# Mutating an antibody Fv against a Ner DNA-binding domain

The target was the Ner winged helix-turn-helix DNA-binding domain-containing protein from Rhodobacterales.

Target sequence: MCQTDRYFASHQMLKAELQIRGTSLAQLSRDLGVSAAALTLVGQGKMRSATIEKALAEAAGTTPEQLWPGRDKKGSEMD

Starting Fv, with its heavy chain (HC) and light chain (LC) each numbered sequentially: VH: QVQLVQSGAEVKKPGSSVKVSCKASGYTSTILVIHWVRQAPGQGLEWIGYILIDDGNTEYNQKFKDKATITADESTNTAYMELSSLRSEDTAVYYCARFIRPYYYWGQGTLVTVSS VL: DIQMTQSPSTLSASVGDRVTITCSASSSISSLHWYQQKPGKAPKLLIYTVSNLASGVPARFSGSGSGTEFTLTISSLQPDDFATYYCHQNYEMPLTFGQGTKVEVK

Folding the sequences together gives this model.
């Protein structure tokens, strides 16, 4: 929980955007053949998966950088 | 035109292990999820689990988590399933499959026979 | 886990018959698929998501249902339709299948 608070707002926006587009994490789980738990964990930033990250971004009409800002930047906090 | 091609039939003794392969060919989307399903002789289909080929993430049916180990080699687009501590009731045809709506593709199946 | 129960287990029919196979889920689902399987072959998708005809599948096949009760119908049985049929739910994990319905020559 504490470790993932960084992406709480982004995750809520993801769920909202999917709902606007007529789908959900649960429905994507069925469409893609992956567990709903895996989609949720990746969406919350608690789990990394290139396959799921790309699928969530495509479903929400955005990019991974917009869903998880600054996660993949080198040296963003330290040298 | 996705094809899933599996390794050939295996005959094994109780207590041994077996590793079945499933090679995906004919370009698929960037989402490559391979499921494993078994069918014992004269019986129905049972889901074993899946793997995401590109990052190795897996999910298992709890029934099989201590029996099956699913792995992948992204460089060859190949998924593997290893069955351990084989028993006669593990005799079945093992299928790999890709379950992405609306395209459901199945491999040809691999017969694993466990007999003493 | 969602259990899928098919009925009947075996069905004897003649070419031209209307065939109906049912699948009952142990809890309500909205995502169910139908497969045809012939001896020595992998399952072939017929119907996805309750009622959608898969590509290349003849129009005599149809699916319907909601909640816990689903049907596969073959409006006029053809010689190629003698096979075993399975329902499959992917509504939630673990994925589960019905036990199968064998359609055989009367």
């Amino acid at each position: 929980m504490c470790q993932t608070d960084r992406y709480f707002a982004s995750h809520q926006m993801l769920k909202a955007e999917l709902q606007i587009r007529g789908t959900s994490l649960a429905q994507l789980s069925r469409d893609l053949g992956v567990s709903a738990a895996a989609l949720t964990l990746v969406g919350q930033g608690k789990m990394r998966s290139a396959t799921i990250e790309k699928a969530l971004a495509e479903a929400a009409g955005t990019t991974p950088e917009q869903l998880w800002p600054g996660r993949d930047k080198k040296g963003s906090e330290m040298d | 035109q996705v094809q899933l091609v599996q390794s050939g039939a295996e005959v094994k003794k109780p207590g041994s292990s077996v590793k079945v392969s499933c090679k995906a060919s004919g370009y698929t989307s960037t989402i490559l999820v391979i499921h494993w399903v078994r069918q014992a002789p004269g019986q129905g289909l049972e889901w074993i689990g899946y793997i995401l080929i590109d990052d190795g993430n897996t999910e298992y049916n709890q029934k099989f988590k201590d029996k099956a180990t699913i792995t992948a080699d992204e460089s060859t687009n190949t998924a593997y399933m290893e069955l351990s501590s084989l028993r006669s009731e593990d005799t079945a045809v093992y299928y790999c499959a890709r379950f992405i709506r609306p395209y459901y593709y199945w491999g040809q199946g691999t017969l694993v026979t466990v007999s003493s | 886990d969602i259990q899928m129960t098919q009925s009947p287990s075996t069905l004897s029919a003649s070419v031209g018959d209307r065939v109906t196979i049912t699948c009952s889920a142990s809890s309500s689902i909205s995502s169910l698929h139908w497969y045809q399987q012939k001896p020595g072959k992998a399952p072939k998708l017929l119907i996805y998501t309750v009622s959608n005809l898969a590509s290349g599948v003849p129009a005599r096949f149809s699916g319907s249902g909601s909640g816990t009760e689903f049907t596969l119908t073959i409006s006029s049985l053809q010689p190629d339709d003698f096979a075993t049929y399975y329902c499959h739910q992917n509504y939630e994990m673990p994925l589960t299948f019905g036990q199968g319905t064998k359609v055989e020559v009367k």

All structures were computer models, and all effects on binding were predicted from them rather than measured.

Step 1. HC E59->S left the starting design, the initial reference, as by far the better predicted binder. In CDR-H2, the glutamate had hydrogen-bonded to S35 in a target loop. Serine is shorter and uncharged, so it may have been unable to reach that partner, although the variant could not be placed reliably enough to tell.

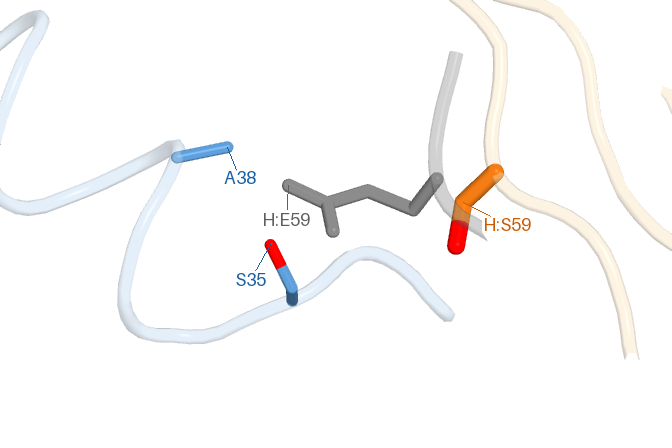
HC E59->S beside target S35 and A38, with the old side chain in gray, the new one in orange and target residues in blue. These views use one predicted model apiece and draw its polar contacts as dashes; the discussion ignores those that don't recur across predictions.

Step 2. For the HC Y50->N/L52->F variant, computed engagement of the target waned sharply. In CDR-H2, Y50 had rested against target V34 and hydrogen-bonded to the backbone of target S35, while HC L52 had met target I52. Asparagine offers little nonpolar surface, and phenylalanine needs more room than leucine. Either could have spoiled the fit, but the modelled binding arrangement was too uncertain to say.

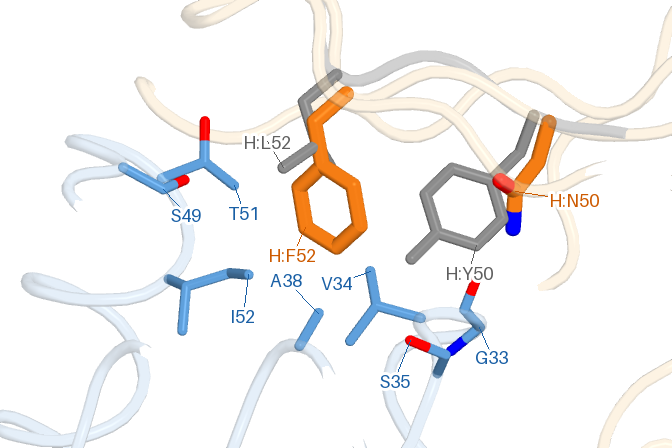
HC Y50->N/L52->F laid onto the reference pose, near target V34, S35 and I52.

Step 3. With HC N57->Y/LC M93->W, the binder was predicted to grip the target better, and this variant became the reference. HC N57 had touched target M47 and hydrogen-bonded to the backbone of target R48. Tyrosine gave up that bond but lay against both A38 and M47 of the target. In CDR-L3, tryptophan kept methionine's contacts with target V34 and S35, added a hydrogen bond to target S29, and covered target G33, against which HC H35 no longer packed. Broad aromatic rings plausibly suited this patch of mostly small side chains, though neither mutation could be credited alone.

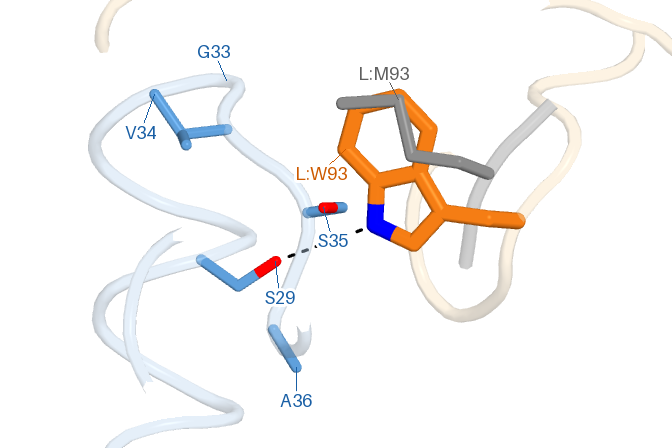
LC M93->W with target S29 and the stretch from G33 to A36.

Step 4. After HC Y57->R, the reference remained the better binder in the prediction. Arginine still reached target M47 but lost the contact with target A38. A flexible, charged chain probably covered these nonpolar residues less well than a flat ring had.

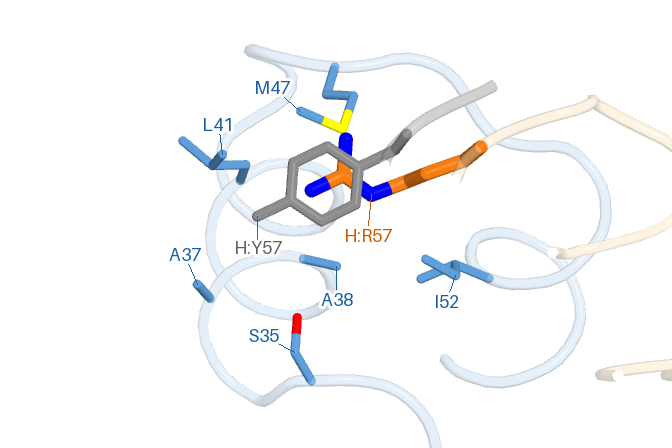
HC Y57->R among target residues including A38, L41 and M47.

Step 5. In the HC I31->F/I100->V variant, modelled engagement of the target intensified, and both mutations entered the reference. In CDR-H1, I31 had contacted target L32, T51 and A55. Phenylalanine kept these and extended to target V34 and I52, spanning a largely hydrophobic surface formed by two helices and a loop. In CDR-H3, I100 had leaned on target L32, whereas the shorter valine only grazed target D31 and L32. The ring was the likelier source of the gain, but the mutations were not tested separately.

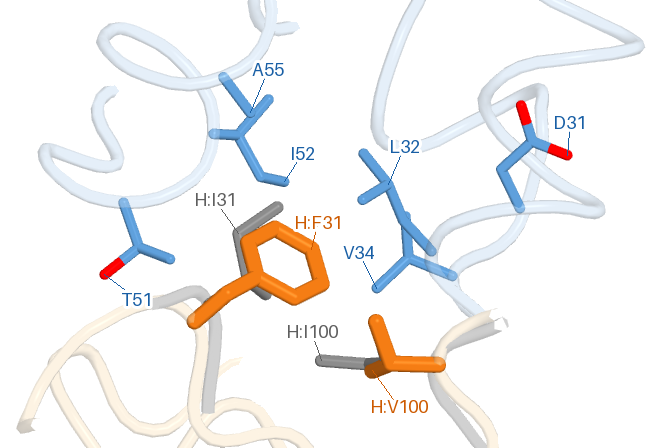
HC I31->F/I100->V with target D31, L32, V34, T51, I52 and A55.

Step 6. With HC D54->K, the predicted grip improved, and the lysine was carried into the new reference. The aspartate had hydrogen-bonded to target T51, which lysine merely brushed. Its neighbors took over: HC D55 gained a hydrogen bond to that threonine, and HC L52 settled against it. Meanwhile, HC V33 lost contact with target V34, and HC Y50 lost a hydrogen bond to target S35. The benefit therefore seemed indirect, perhaps because removing one of two adjacent negative charges let CDR-H2 sit more favorably.

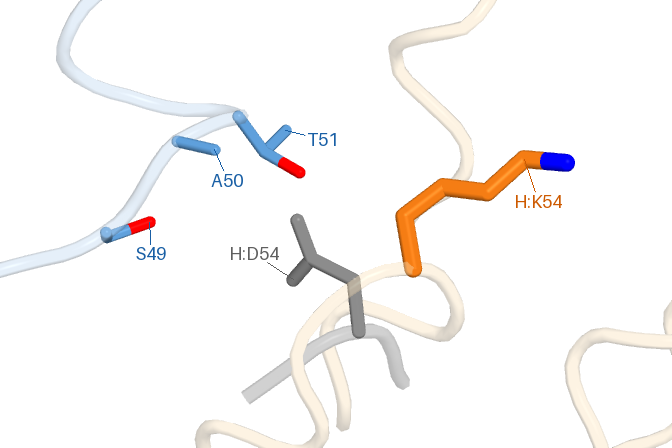
HC D54->K near target S49, A50 and T51.

Step 7. HC R101->S left the reference ahead in predicted binding. This CDR-H3 arginine had held target D31 through packing, a hydrogen bond between backbones and a salt bridge. Serine preserved all but the salt bridge. Losing the charge pairing may have contributed, although a single replacement could not establish that the position required a charge.

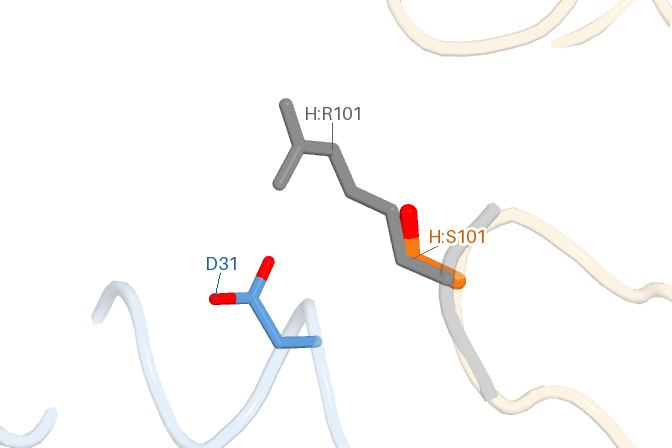
HC R101->S opposite target D31.

Step 8. For HC D55->N/R101->K, computed engagement fell steeply. Lysine kept the arginine's interactions with target D31, salt bridge included. HC D55, however, had hydrogen-bonded to target S49 and to both the side chain and backbone of target T51, and asparagine traded this network for a bond to the backbone of target R48. The binder shifted, separating HC F31 from target A55 and HC L52 from target T51 and I52. The contacts pointed to HC position 55, where a carboxylate was well suited to accept bonds from hydroxyl and backbone NH groups, but they did not isolate its effect.

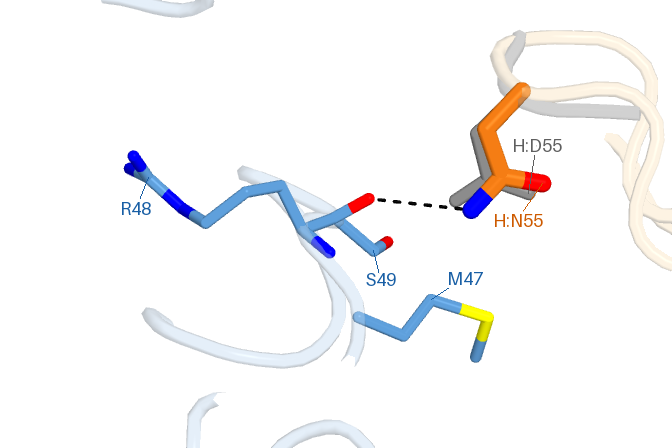
HC D55->N near target M47, R48 and S49, with the reference binder laid onto the new pose.

Step 9. With HC R101->S/LC L32->V, the binder was expected to hold the target less well. Serine again gave up the salt bridge to target D31. LC position 32, in CDR-L1, made no consistent target contact as either leucine or valine. HC V33 and L52 both gained packing against target V34, but this apparently did not make up for the serine.

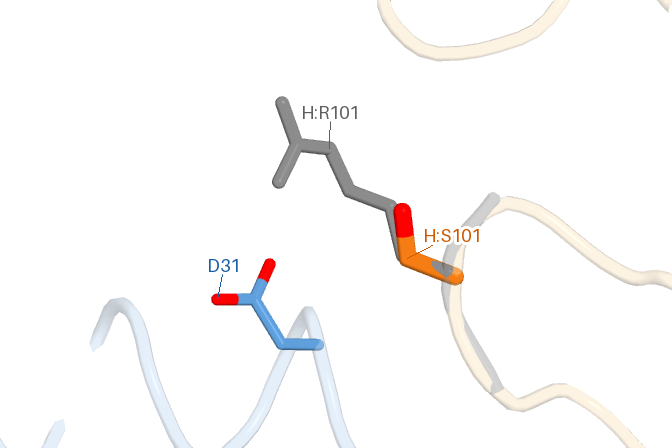
HC R101->S shown with target D31.

Step 10. Against the HC T30->V/LC W93->T variant, the reference was predicted to be much the stronger binder. HC T30 had only skimmed target T51 and K54, whereas LC W93 had covered the target loop from G33 to S35 and bonded to target S29. A short, branched threonine might have left that loop uncovered. This remained a guess, since the mutations came together and yielded no dependable model of the complex.

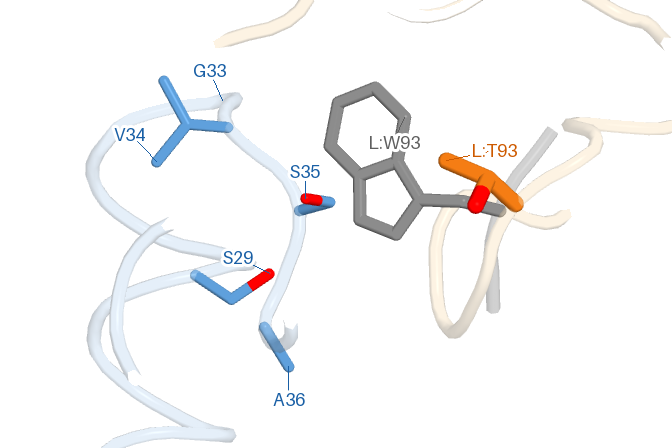
LC W93->T with target S29, G33, V34 and S35.

Step 11. In the HC D55->P/R101->Y variant, predicted engagement weakened greatly. Proline, whose side chain cannot hydrogen-bond, touched target M47 in place of the aspartate's bonds to target S49 and T51. Tyrosine retained the packing and backbone bond with target D31 but could form no salt bridge. Elsewhere, HC F31 exchanged target V34 and A55 for I52, and HC L52 left target T51. New contacts from HC V33 and Y50 to the target loop did not compensate. As in step 8, a large decline accompanied the loss of the aspartate's network.

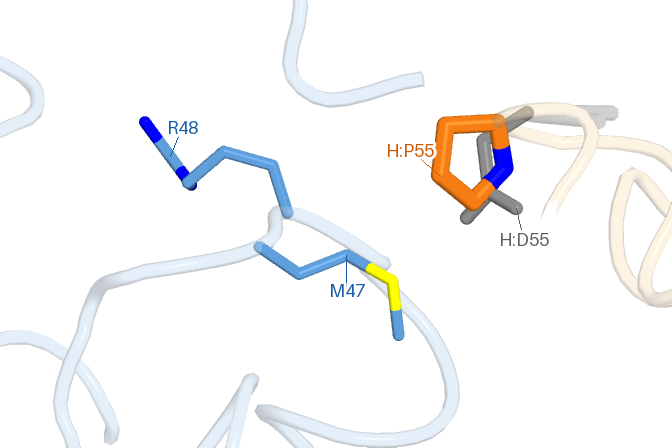
HC D55->P near target M47 and R48, with the reference binder laid onto the new pose.

Step 12. With HC R101->N/LC W93->M, the modelled grip stayed about the same, and the reference was retained. Asparagine lost the salt bridge to target D31 while keeping the packing and backbone bond. Methionine still lay on target V34 and S35 but gave up target S29 and G33, and HC L52 gained contact with target V34. The contacts did not explain why this pair was tolerated when serine at HC position 101 was not. Neither the salt bridge nor the tryptophan appeared indispensable.

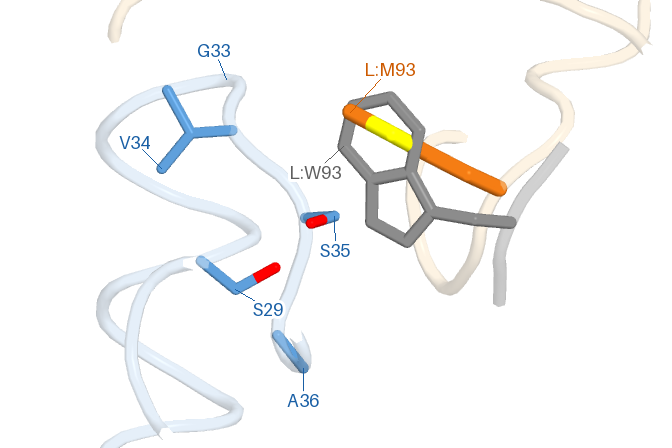
LC W93->M beside target S29 and residues G33 to A36.

Step 13. The HC L32->N variant roughly matched the reference in predicted binding and was not adopted. Although next to HC F31 in CDR-H1, this position had no lasting contact with the target before or after. That probably explained why exchanging a hydrophobic side chain for a polar one mattered so little.

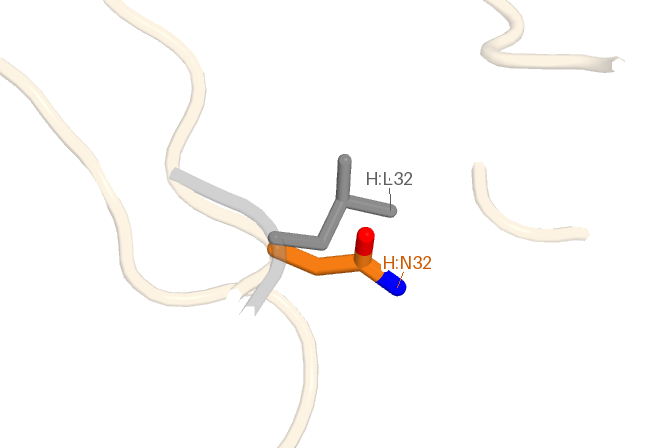
HC L32->N, with no target residue near enough to be drawn.

Step 14. For HC D55->R/R101->Y, computed engagement dropped far below that of the reference. No trustworthy placement emerged, so only the old contacts offered an explanation. Arginine put a long, positive hydrogen-bond donor where a short acceptor had engaged target S49 and T51, and tyrosine removed the charge facing target D31. Every replacement of HC D55 had fared very poorly, but always alongside a mutation of HC R101, so the aspartate's importance remained an inference.

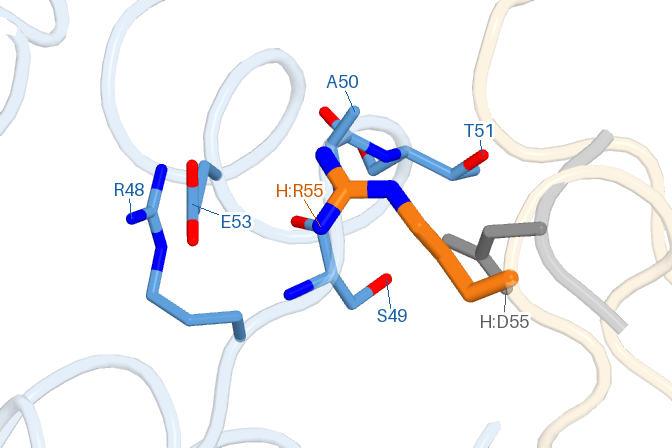
HC D55->R laid onto the reference pose, near target R48, S49, T51 and E53.

Step 15. With HC F31->P, the binder was predicted to grip far worse. Proline kept contact with target L32 and T51 but lost target V34 and A55, and renewed packing of HC V33 on target V34 did not offset this. The result supported the value of a large hydrophobic side chain here, although proline's backbone constraints could also have disturbed CDR-H1.

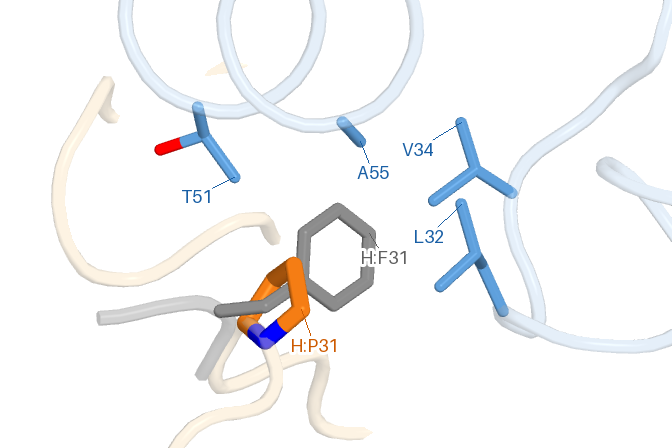
HC F31->P with target L32, V34, T51 and A55.

Step 16. HC Y50->I left the reference as the far better computed binder. Isoleucine still touched target V34 but lacked the hydroxyl to bond with the backbone of target S35. HC E59 gained packing on that serine, yet HC R101 lost its backbone bond to target D31 and LC W93 its bond to target S29. Hydrophobic contact alone seemed insufficient, and the tyrosine may have helped align the wider interface.

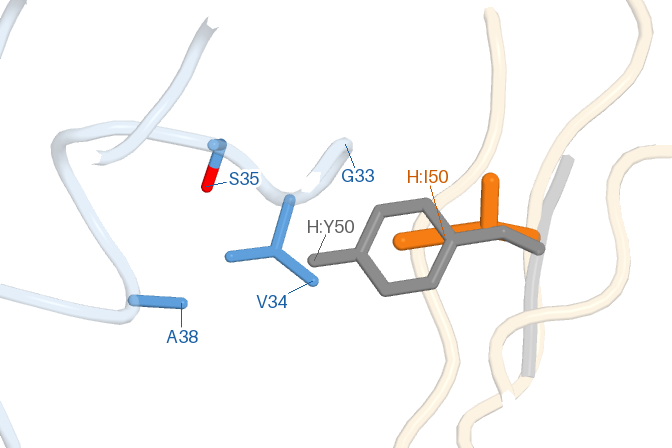
HC Y50->I with target G33, V34, S35 and A38.

The best design overall was the reference established in step 6, carrying HC I31->F/D54->K/N57->Y/I100->V and LC M93->W. It was predicted to bind far better than the starting Fv, and its interface was modelled with confidence.

Final sequence: VH: QVQLVQSGAEVKKPGSSVKVSCKASGYTSTFLVIHWVRQAPGQGLEWIGYILIKDGYTEYNQKFKDKATITADESTNTAYMELSSLRSEDTAVYYCARFVRPYYYWGQGTLVTVSS VL: DIQMTQSPSTLSASVGDRVTITCSASSSISSLHWYQQKPGKAPKLLIYTVSNLASGVPARFSGSGSGTEFTLTISSLQPDDFATYYCHQNYEWPLTFGQGTKVEVK

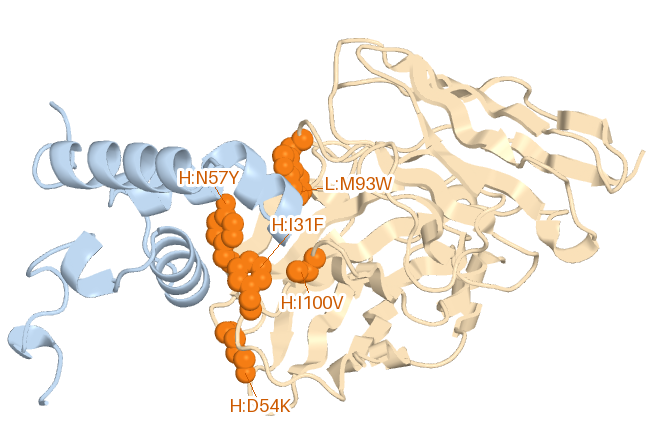
The whole final complex, with the target in pale blue, the binder in pale orange and side chains that differ from the start as orange spheres.

Taken together, the predictions favored aromatic cover for the target's nonpolar surfaces: phenylalanine at HC 31 across target L32, V34, T51 and A55, and tyrosine at HC 57 on target A38 and M47. The target loop from G33 to S35 was best served by tyrosine's ring and hydroxyl at HC 50, glutamate as a hydrogen-bond acceptor at HC 59, and a large hydrophobic residue at LC 93, where tryptophan was kept and methionine appeared tolerable. Target S49 and T51 seemed to call for aspartate at HC 55, supported by leucine at HC 52 and with lysine preferred to aspartate at HC 54. Arginine at HC 101 suited target D31, although asparagine was accommodated in one pairing.

The predictions argued against serine at HC 59 or 101, isoleucine at HC 50, arginine at HC 57 and proline at HC 31. On the less direct evidence of paired mutations, they also disfavored replacing HC D55 or shrinking LC W93 to threonine.